# Side-chain replacements in a minibinder against a Dyella CdiI protein

The starting design was a 93-residue minibinder that laid three β-strands and their loops against a largely helical site on its target, a CdiI immunity protein domain-containing protein from Dyella. All structures and binding effects described here were predictions, obtained by evaluating modelled interfaces rather than by measurement.

Target sequence, possibly one domain of the protein: MGRLDQFFGGYFHQDWSEDDSSWQAVVWRYRADGMGAEAGLVAEEIVQLINRNPDDDSLAAKLNQLGCFYWPGAKDLYRAWLFEVADALR

Starting design: SRRLRGVRIYVNINEDGVFIFARLPGRKRPLFFYRPPGDGPPKVERVTPEEYELVREALLEALEVFRRELSPEDYEAFRRVAYAVIEALRRAL

Backbone model:
């Protein structure tokens, strides 16, 4: 289905900070763009992504494959960020 | 993922498919086109005739830039999907 590809690649693309001032604003806009019905499913898939990638390097690599250009400051900060994103989407 | 000067096409190619995003003037939400692995038709969103012309022009420009920026394998994958998207959008007008 490509839900995470649409979410990360479409909204956290390489110029995402030109469109939004923060990642919280990105998530708000995703829901506001009529993607609210999808938001819960995206949150579930994010939790599955976290669980399937317990190693920080593999999680960062998967986010890169999904086209995510958000950088939390260190690879070991992605996990906490993703839980926050999932919560914001619910 | 690639962005072209003067064209806002982003592409992501991975084991789940070829994903193309088009940011058009006057739209907040990016247009999303994709083809999963295999030979099936791409999934496209409906667009107006004006939007079709903008997307077609942007994808054709992206072909020229991505030829230099992507590996030959990734470029060919993008090229095939880009032409398929243009045709699918055209037929849906």

On the binder's first strand, Tyr10 rested against target Gln14 and Asp15 and hydrogen-bonded to the latter. Binder Asn12 and Asn14 bonded to the backbone of target Gln65, and Asn14 also reached target Asp5. In the same loop as Asn14, Glu15 formed a salt bridge with target Lys62, and Asp16 lay near the similarly charged target Asp5.

The second strand placed Phe19 on target Asp5 and Phe21 over target Gln6, Gly9 and Gly10, while Arg23 paired with target Asp19. Binder Arg29 and Pro30 followed in a loop, the former against target Asp33 and the latter against target Gly10 and Tyr11. On the third strand, Phe32 met target Gln6, and Tyr34 bonded to the backbone of target Met1.

Each mutant was made from, and compared with, the best design so far, called the template.

## 1. Phe19→Ile/Phe21→Tyr

The double replacement Phe19→Ile/Phe21→Tyr was predicted to be severely damaging. Both second-strand rings had lain on the target helix running through Asp5 to Gly10. The mutant exchanged one for a branched aliphatic group and added a hydroxyl to the other. It could not be placed reliably on the target, and the two effects could not be separated.

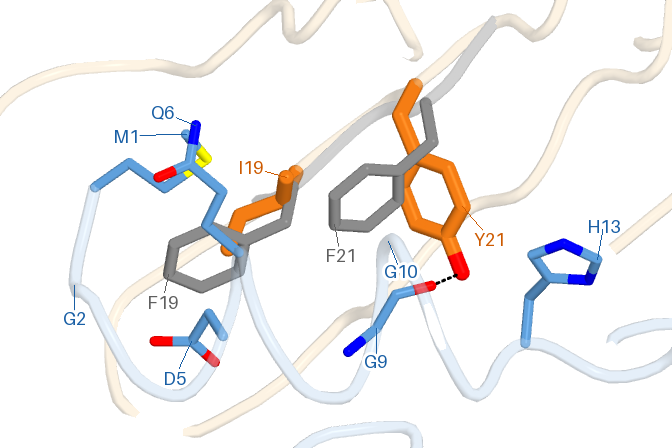
Phe19→Ile/Phe21→Tyr near target Asp5, Gln6, Gly9 and Gly10, with old side chains in gray, new ones in orange and target residues in blue. In every panel, a dashed line is a polar contact in that particular model; only those that persist from model to model count as bonds in the text.

## 2. Glu15→Leu/Lys28→Phe

With Glu15→Leu/Lys28→Phe, the binder ranked worse. Two charged loop residues became hydrophobic: Glu15 had paired with target Lys62, whereas Lys28 had only grazed target Arg29 and Asp33. No dependable binding mode emerged. Leucine cannot form a salt bridge, which offered a plausible but unisolated cause.

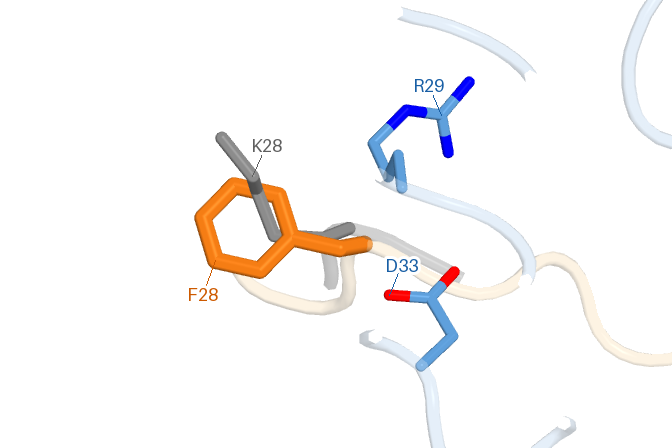
Lys28→Phe beside target Arg29 and Asp33.

## 3. Phe21→Tyr

On its own, Phe21→Tyr was predicted to be damaging, though less so than when combined with Phe19→Ile. The mutant's position on the target was again uncertain. Glycines leave a helix surface open to the close approach of a ring, and the snug site over target Gly9 and Gly10 may have offered neither room nor a partner for a hydroxyl.

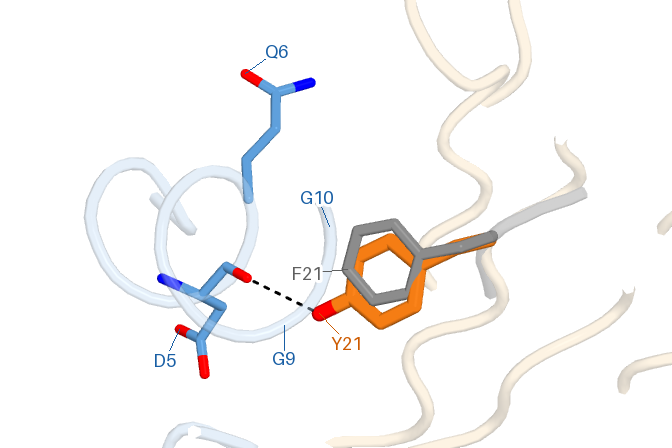
Phe21→Tyr with target Asp5, Gln6, Gly9 and Gly10.

## 4. Tyr34→Ile

Tyr34→Ile was predicted to be tolerated, ranking about level with the template. This third-strand position lost its hydrogen bond to the backbone of target Met1, which isoleucine only brushed. Elsewhere, binder Ser1 gained a hydrogen bond to target Asp15, and binder Arg3 a salt bridge to target Glu18. The Met1 bond appeared dispensable, but the template was left unchanged.

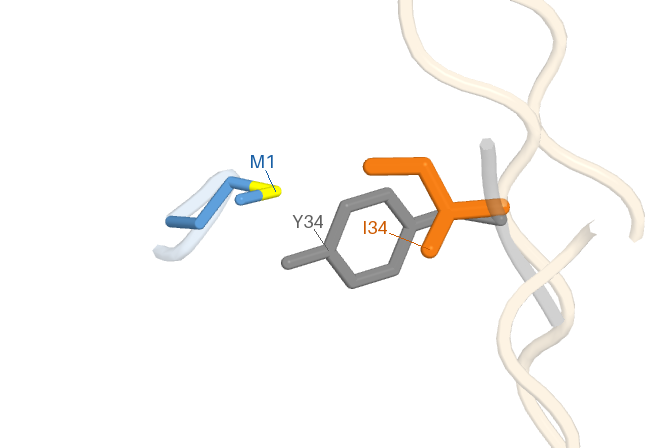
Tyr34→Ile next to target Met1.

## 5. Asp16→His

The loop replacement Asp16→His ranked far better. Aspartate had held a negative charge close to target Asp5, whereas histidine hydrogen-bonded to that residue and lay against both it and target Met1. Turning a likely repulsion into an attraction probably explained the gain.

Binder Ser1 also acquired a bond to target Asp15, and Arg23 one to the backbone of target Gly10. Binder Pro30 lost touch with that glycine, and Tyr34 gave up its bond to target Met1. This mutant became the template.

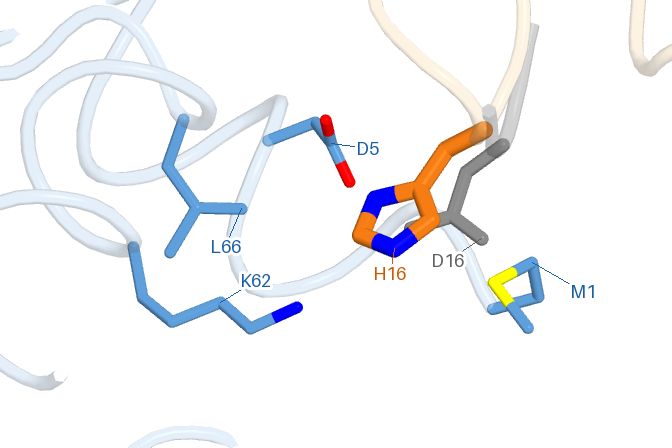
Asp16→His among target Met1, Asp5, Lys62 and Leu66.

## 6. Arg8→Ser/Val11→Leu

Arg8→Ser/Val11→Leu, both in the first strand, ranked far worse and yielded no trustworthy complex. In the template, Arg8 formed a salt bridge with target Asp19, which short, neutral serine could not reproduce. Val11 had no persistent target contact, although enlarging it might have disturbed the binder's own packing. Either replacement could have contributed.

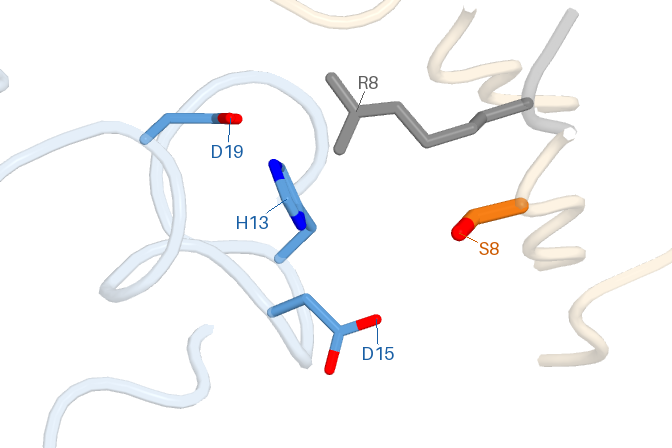
Arg8→Ser near target His13, Asp15 and Asp19.

## 7. Tyr10→Ser/Phe32→Tyr

Heavy damage was predicted for Tyr10→Ser/Phe32→Tyr, whose placement remained unresolved. Tyr10 had spread along the target loop of His13, Gln14 and Asp15 while bonding to Asp15. Serine retained a hydroxyl but lacked the ring's surface and reach. The second replacement added a polar group to the ring on target Gln6, so the loss could not be assigned to one site.

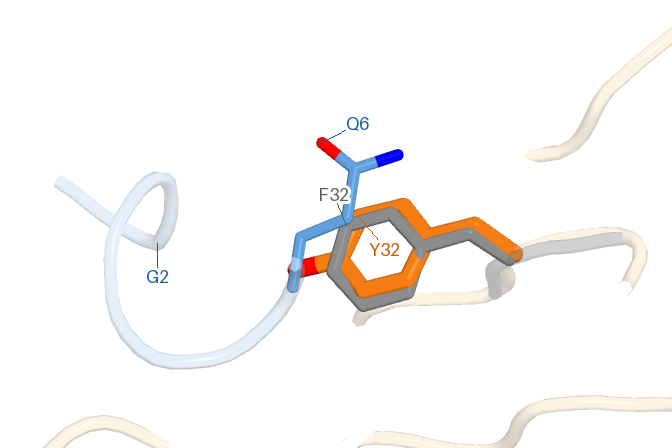
Phe32→Tyr near target Gly2 and Gln6, with the mutant laid onto the template's pose.

## 8. Pro30→Ser

The single replacement Pro30→Ser ranked far worse, with no reliable docking arrangement. Proline had sat against target Tyr11 from the loop preceding the third strand. Its ring both restrains the backbone and stacks well on aromatic side chains, and flexible, polar serine may have forfeited both benefits.

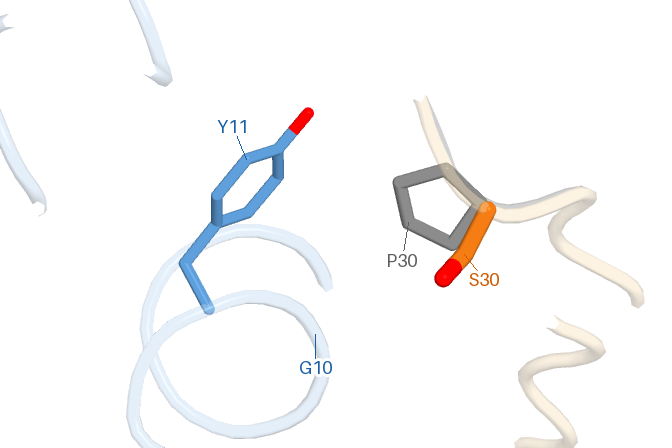
Pro30→Ser near target Gly10 and Tyr11, with the mutant superposed on the template's pose.

## 9. Phe19→Tyr/Lys28→Gln

Phe19→Tyr/Lys28→Gln was predicted to be strongly damaging. Phe19 had lain against target Asp5, while Lys28 merely skirted target Arg29, Ala32 and Asp33. The closer involvement of Phe19 made the added hydroxyl a reasonable suspect. However, the loop also lost a positive charge, and there was no credible pose from which to judge.

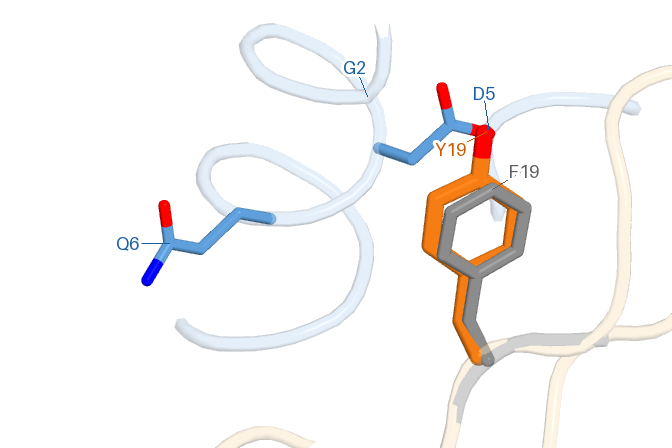
Phe19→Tyr near target Gly2, Asp5 and Gln6, with the mutant overlaid on the template's pose.

## 10. Glu15→Leu

Tested alone, Glu15→Leu ranked far worse. The salt bridge to target Lys62 disappeared, and leucine found no lasting contact in its place. Neighbouring His16 stopped resting on target Asp5, and binder Arg23 lost its bond to target Gly10. A new salt bridge between binder Arg8 and target Glu18 did not compensate. The glutamate may therefore have helped to position its whole loop.

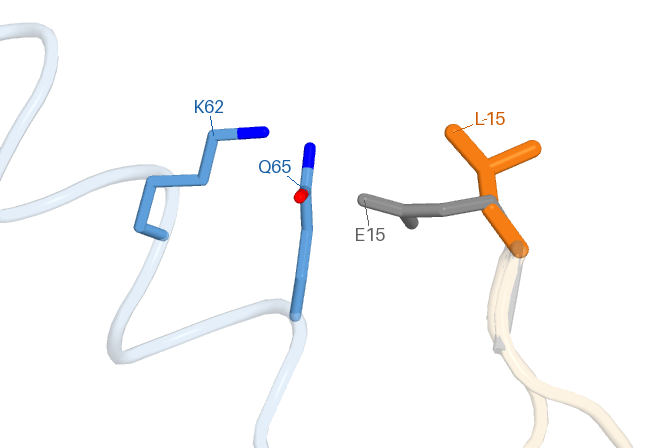
Glu15→Leu beside target Lys62 and Gln65.

## 11. Phe66→Tyr

Phe66→Tyr, in the binder's first helix, was predicted to be advantageous and was carried into the template. Phenylalanine had made no sustained target contact, whereas tyrosine just reached target Gln14. A hydroxyl suits such a polar neighbour, but this light touch explained the gain only partly, especially as binder Ser1 and Arg23 lost their bonds to target Asp15 and Gly10, respectively.

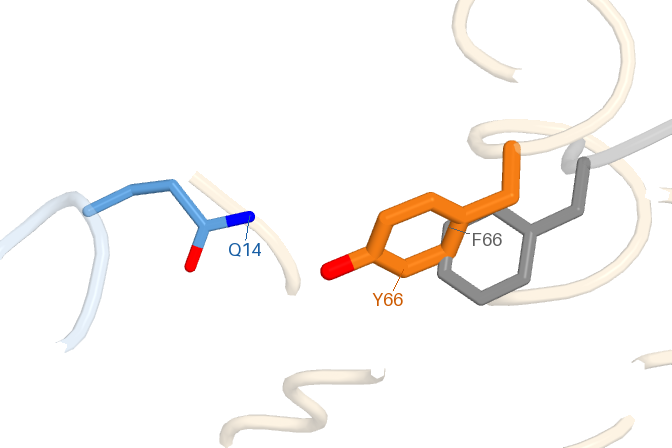
Phe66→Tyr near target Gln14.

## 12. Arg8→Tyr/Phe19→Arg

The mutant Arg8→Tyr/Phe19→Arg ranked worse and adopted a different pose. Tyr8 held no stable contact where arginine had paired with target Asp19. Phe19 had covered target Gly2 and Asp5, but Arg19 instead lay on target Gly9 and bonded to the backbone of target Gln65. An acidic neighbour was thus not enough to keep an arginine in the ring's place, at least with the Arg8 salt bridge also removed.

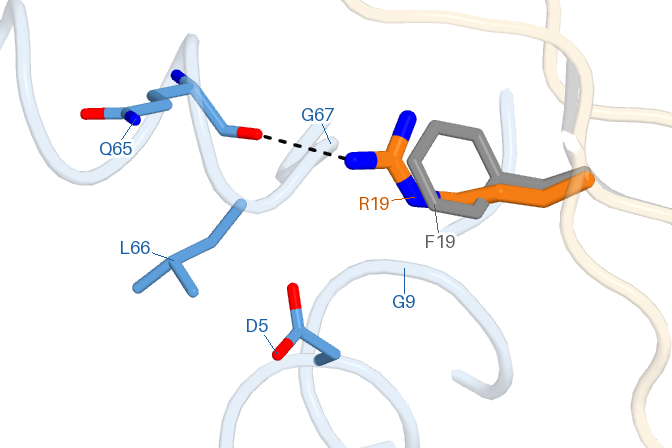
Phe19→Arg with target Asp5, Gly9, Gln65 and Leu66, the old binder being laid onto the new pose.

## 13. Phe21→Asn/Phe32→Thr

For Phe21→Asn/Phe32→Thr, the predicted damage was large, and no convincing complex was obtained. These rings on adjacent strands had shared target Gln6, with Phe21 extending over target Gly9 and Gly10. Two small polar side chains probably left this part of the helix poorly covered, although their separate costs were unknown.

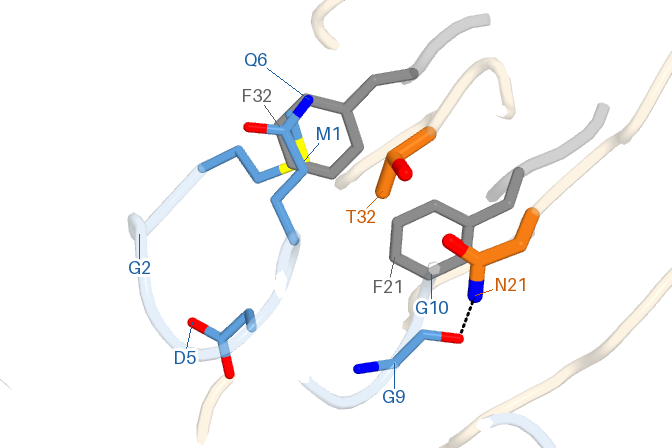
Phe21→Asn/Phe32→Thr facing target Gln6, Gly9 and Gly10.

## 14. Ile13→Val/Phe32→Ile

Ile13→Val/Phe32→Ile ranked better and supplied the next template. First-strand position 13 made no consistent target contact before or after, while Ile32 preserved the packing on target Gln6. Binder Phe19 now also met Gln6, Arg23 regained its bond to target Gly10, and binder Arg29 reached target Met35, although His16 parted from target Met1.

Isoleucine favours strands and is nonpolar, so it may have let the sheet settle more closely. The gain belonged to the pair, but a ring was evidently not required at position 32.

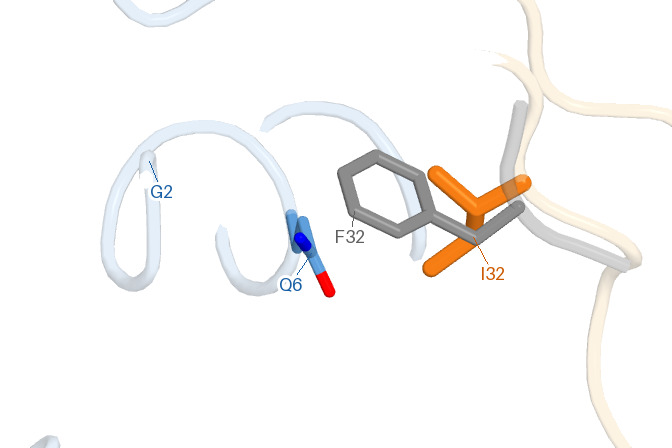
Phe32→Ile with target Gly2 and Gln6.

## 15. Tyr10→Gln

Tyr10→Gln was predicted to be highly damaging. Glutamine kept the hydrogen bond to target Asp15 and still lay on target His13, but it no longer packed against target Gln14 or Asp15. Binder Arg29 also drew away from target Met35. Since the hydrogen bond survived, the tyrosine's value probably lay largely in its broad ring, a reading consistent with the earlier serine mutant.

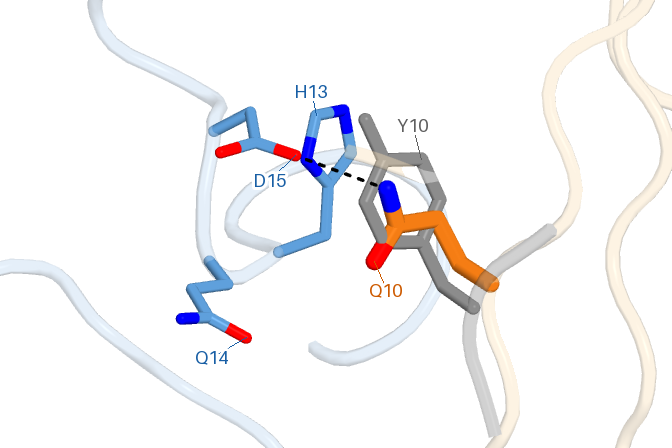
Tyr10→Gln along target His13, Gln14 and Asp15.

## 16. Leu4→Glu/Arg35→Gly

An advantage was predicted for Leu4→Glu/Arg35→Gly, and both replacements entered the template. Neither position 4, in a loop, nor position 35, in the third strand, touched the target steadily before or after. Binder Tyr66, however, now hydrogen-bonded to target Gln14. An indirect adjustment was possible, but the contacts did not reveal how it arose or which replacement mattered.

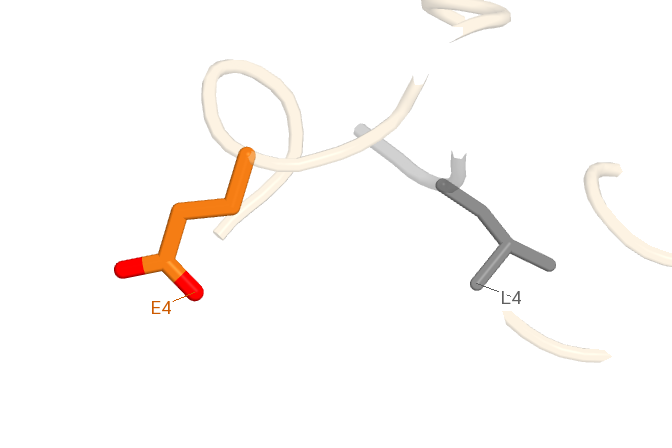
Leu4→Glu, with the old binder laid onto the new pose and no target residue close enough to be drawn.

## 17. Asn14→His/Pro30→Ala

Asn14→His/Pro30→Ala ranked far worse, leaving the binding mode undetermined. The compact amide of Asn14 had linked target Asp5 with the backbone of target Gln65, a geometry that bulkier histidine might not match. Alanine, like serine before it, removed the proline ring from target Tyr11. That loss alone might have sufficed, so the cost of His14 remained open.

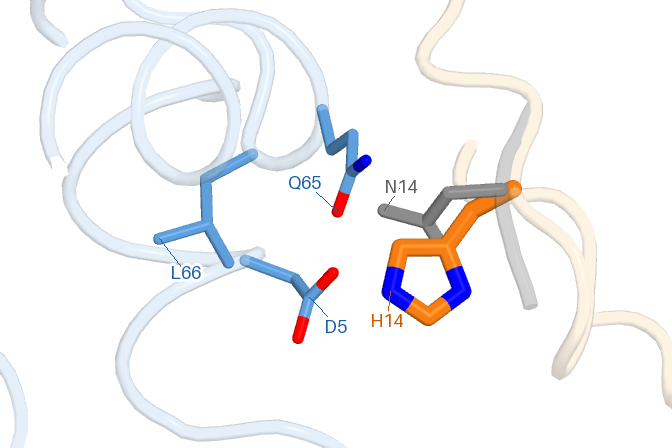
Asn14→His near target Asp5, Gln65 and Leu66, with the mutant laid onto the template's pose.

## The final design and the target's preferences

The best design was mutant 16, which carried Leu4→Glu/Ile13→Val/Asp16→His/Phe32→Ile/Arg35→Gly/Phe66→Tyr. It ranked far better than the starting design, and its interface was predicted with confidence.

Final design: SRRERGVRIYVNVNEHGVFIFARLPGRKRPLIFYGPPGDGPPKVERVTPEEYELVREALLEALEVYRRELSPEDYEAFRRVAYAVIEALRRAL

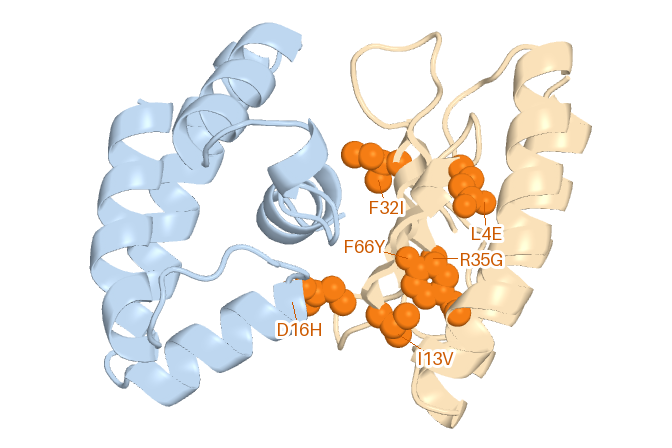
The whole final complex, with the target in pale blue, the binder in pale orange and side chains that differ from the start as orange spheres.

The predictions favoured nonpolar cover for the target helix from Asp5 to Gly10, provided by binder Phe19, Phe21 and Ile32. They also favoured a broad aromatic side chain at position 10 along target His13 to Asp15, and proline at position 30 against target Tyr11. The clearest gain came from histidine at position 16, hydrogen-bonding to target Asp5, while tyrosine at position 66 suited target Gln14.

Polar partners completed the final interface. Binder Asn12 and Asn14 held the backbone of target Gln65, and Arg23 that of target Gly10. Binder Arg3 paired with target Glu18 and Asp19, and Arg8 with Asp19, although none of these binder residues was varied alone. Glutamate was preferred to leucine at position 15, even though its salt bridge to target Lys62 was not among the final contacts.

The predictions argued against an acid at position 16, a hydroxyl on the ring at position 21, and the loss of the rings at positions 10 and 30. Every mutant that replaced Arg8 or Phe19 also ranked worse, though always with a second replacement present. Position 34, by contrast, accepted isoleucine with little predicted effect.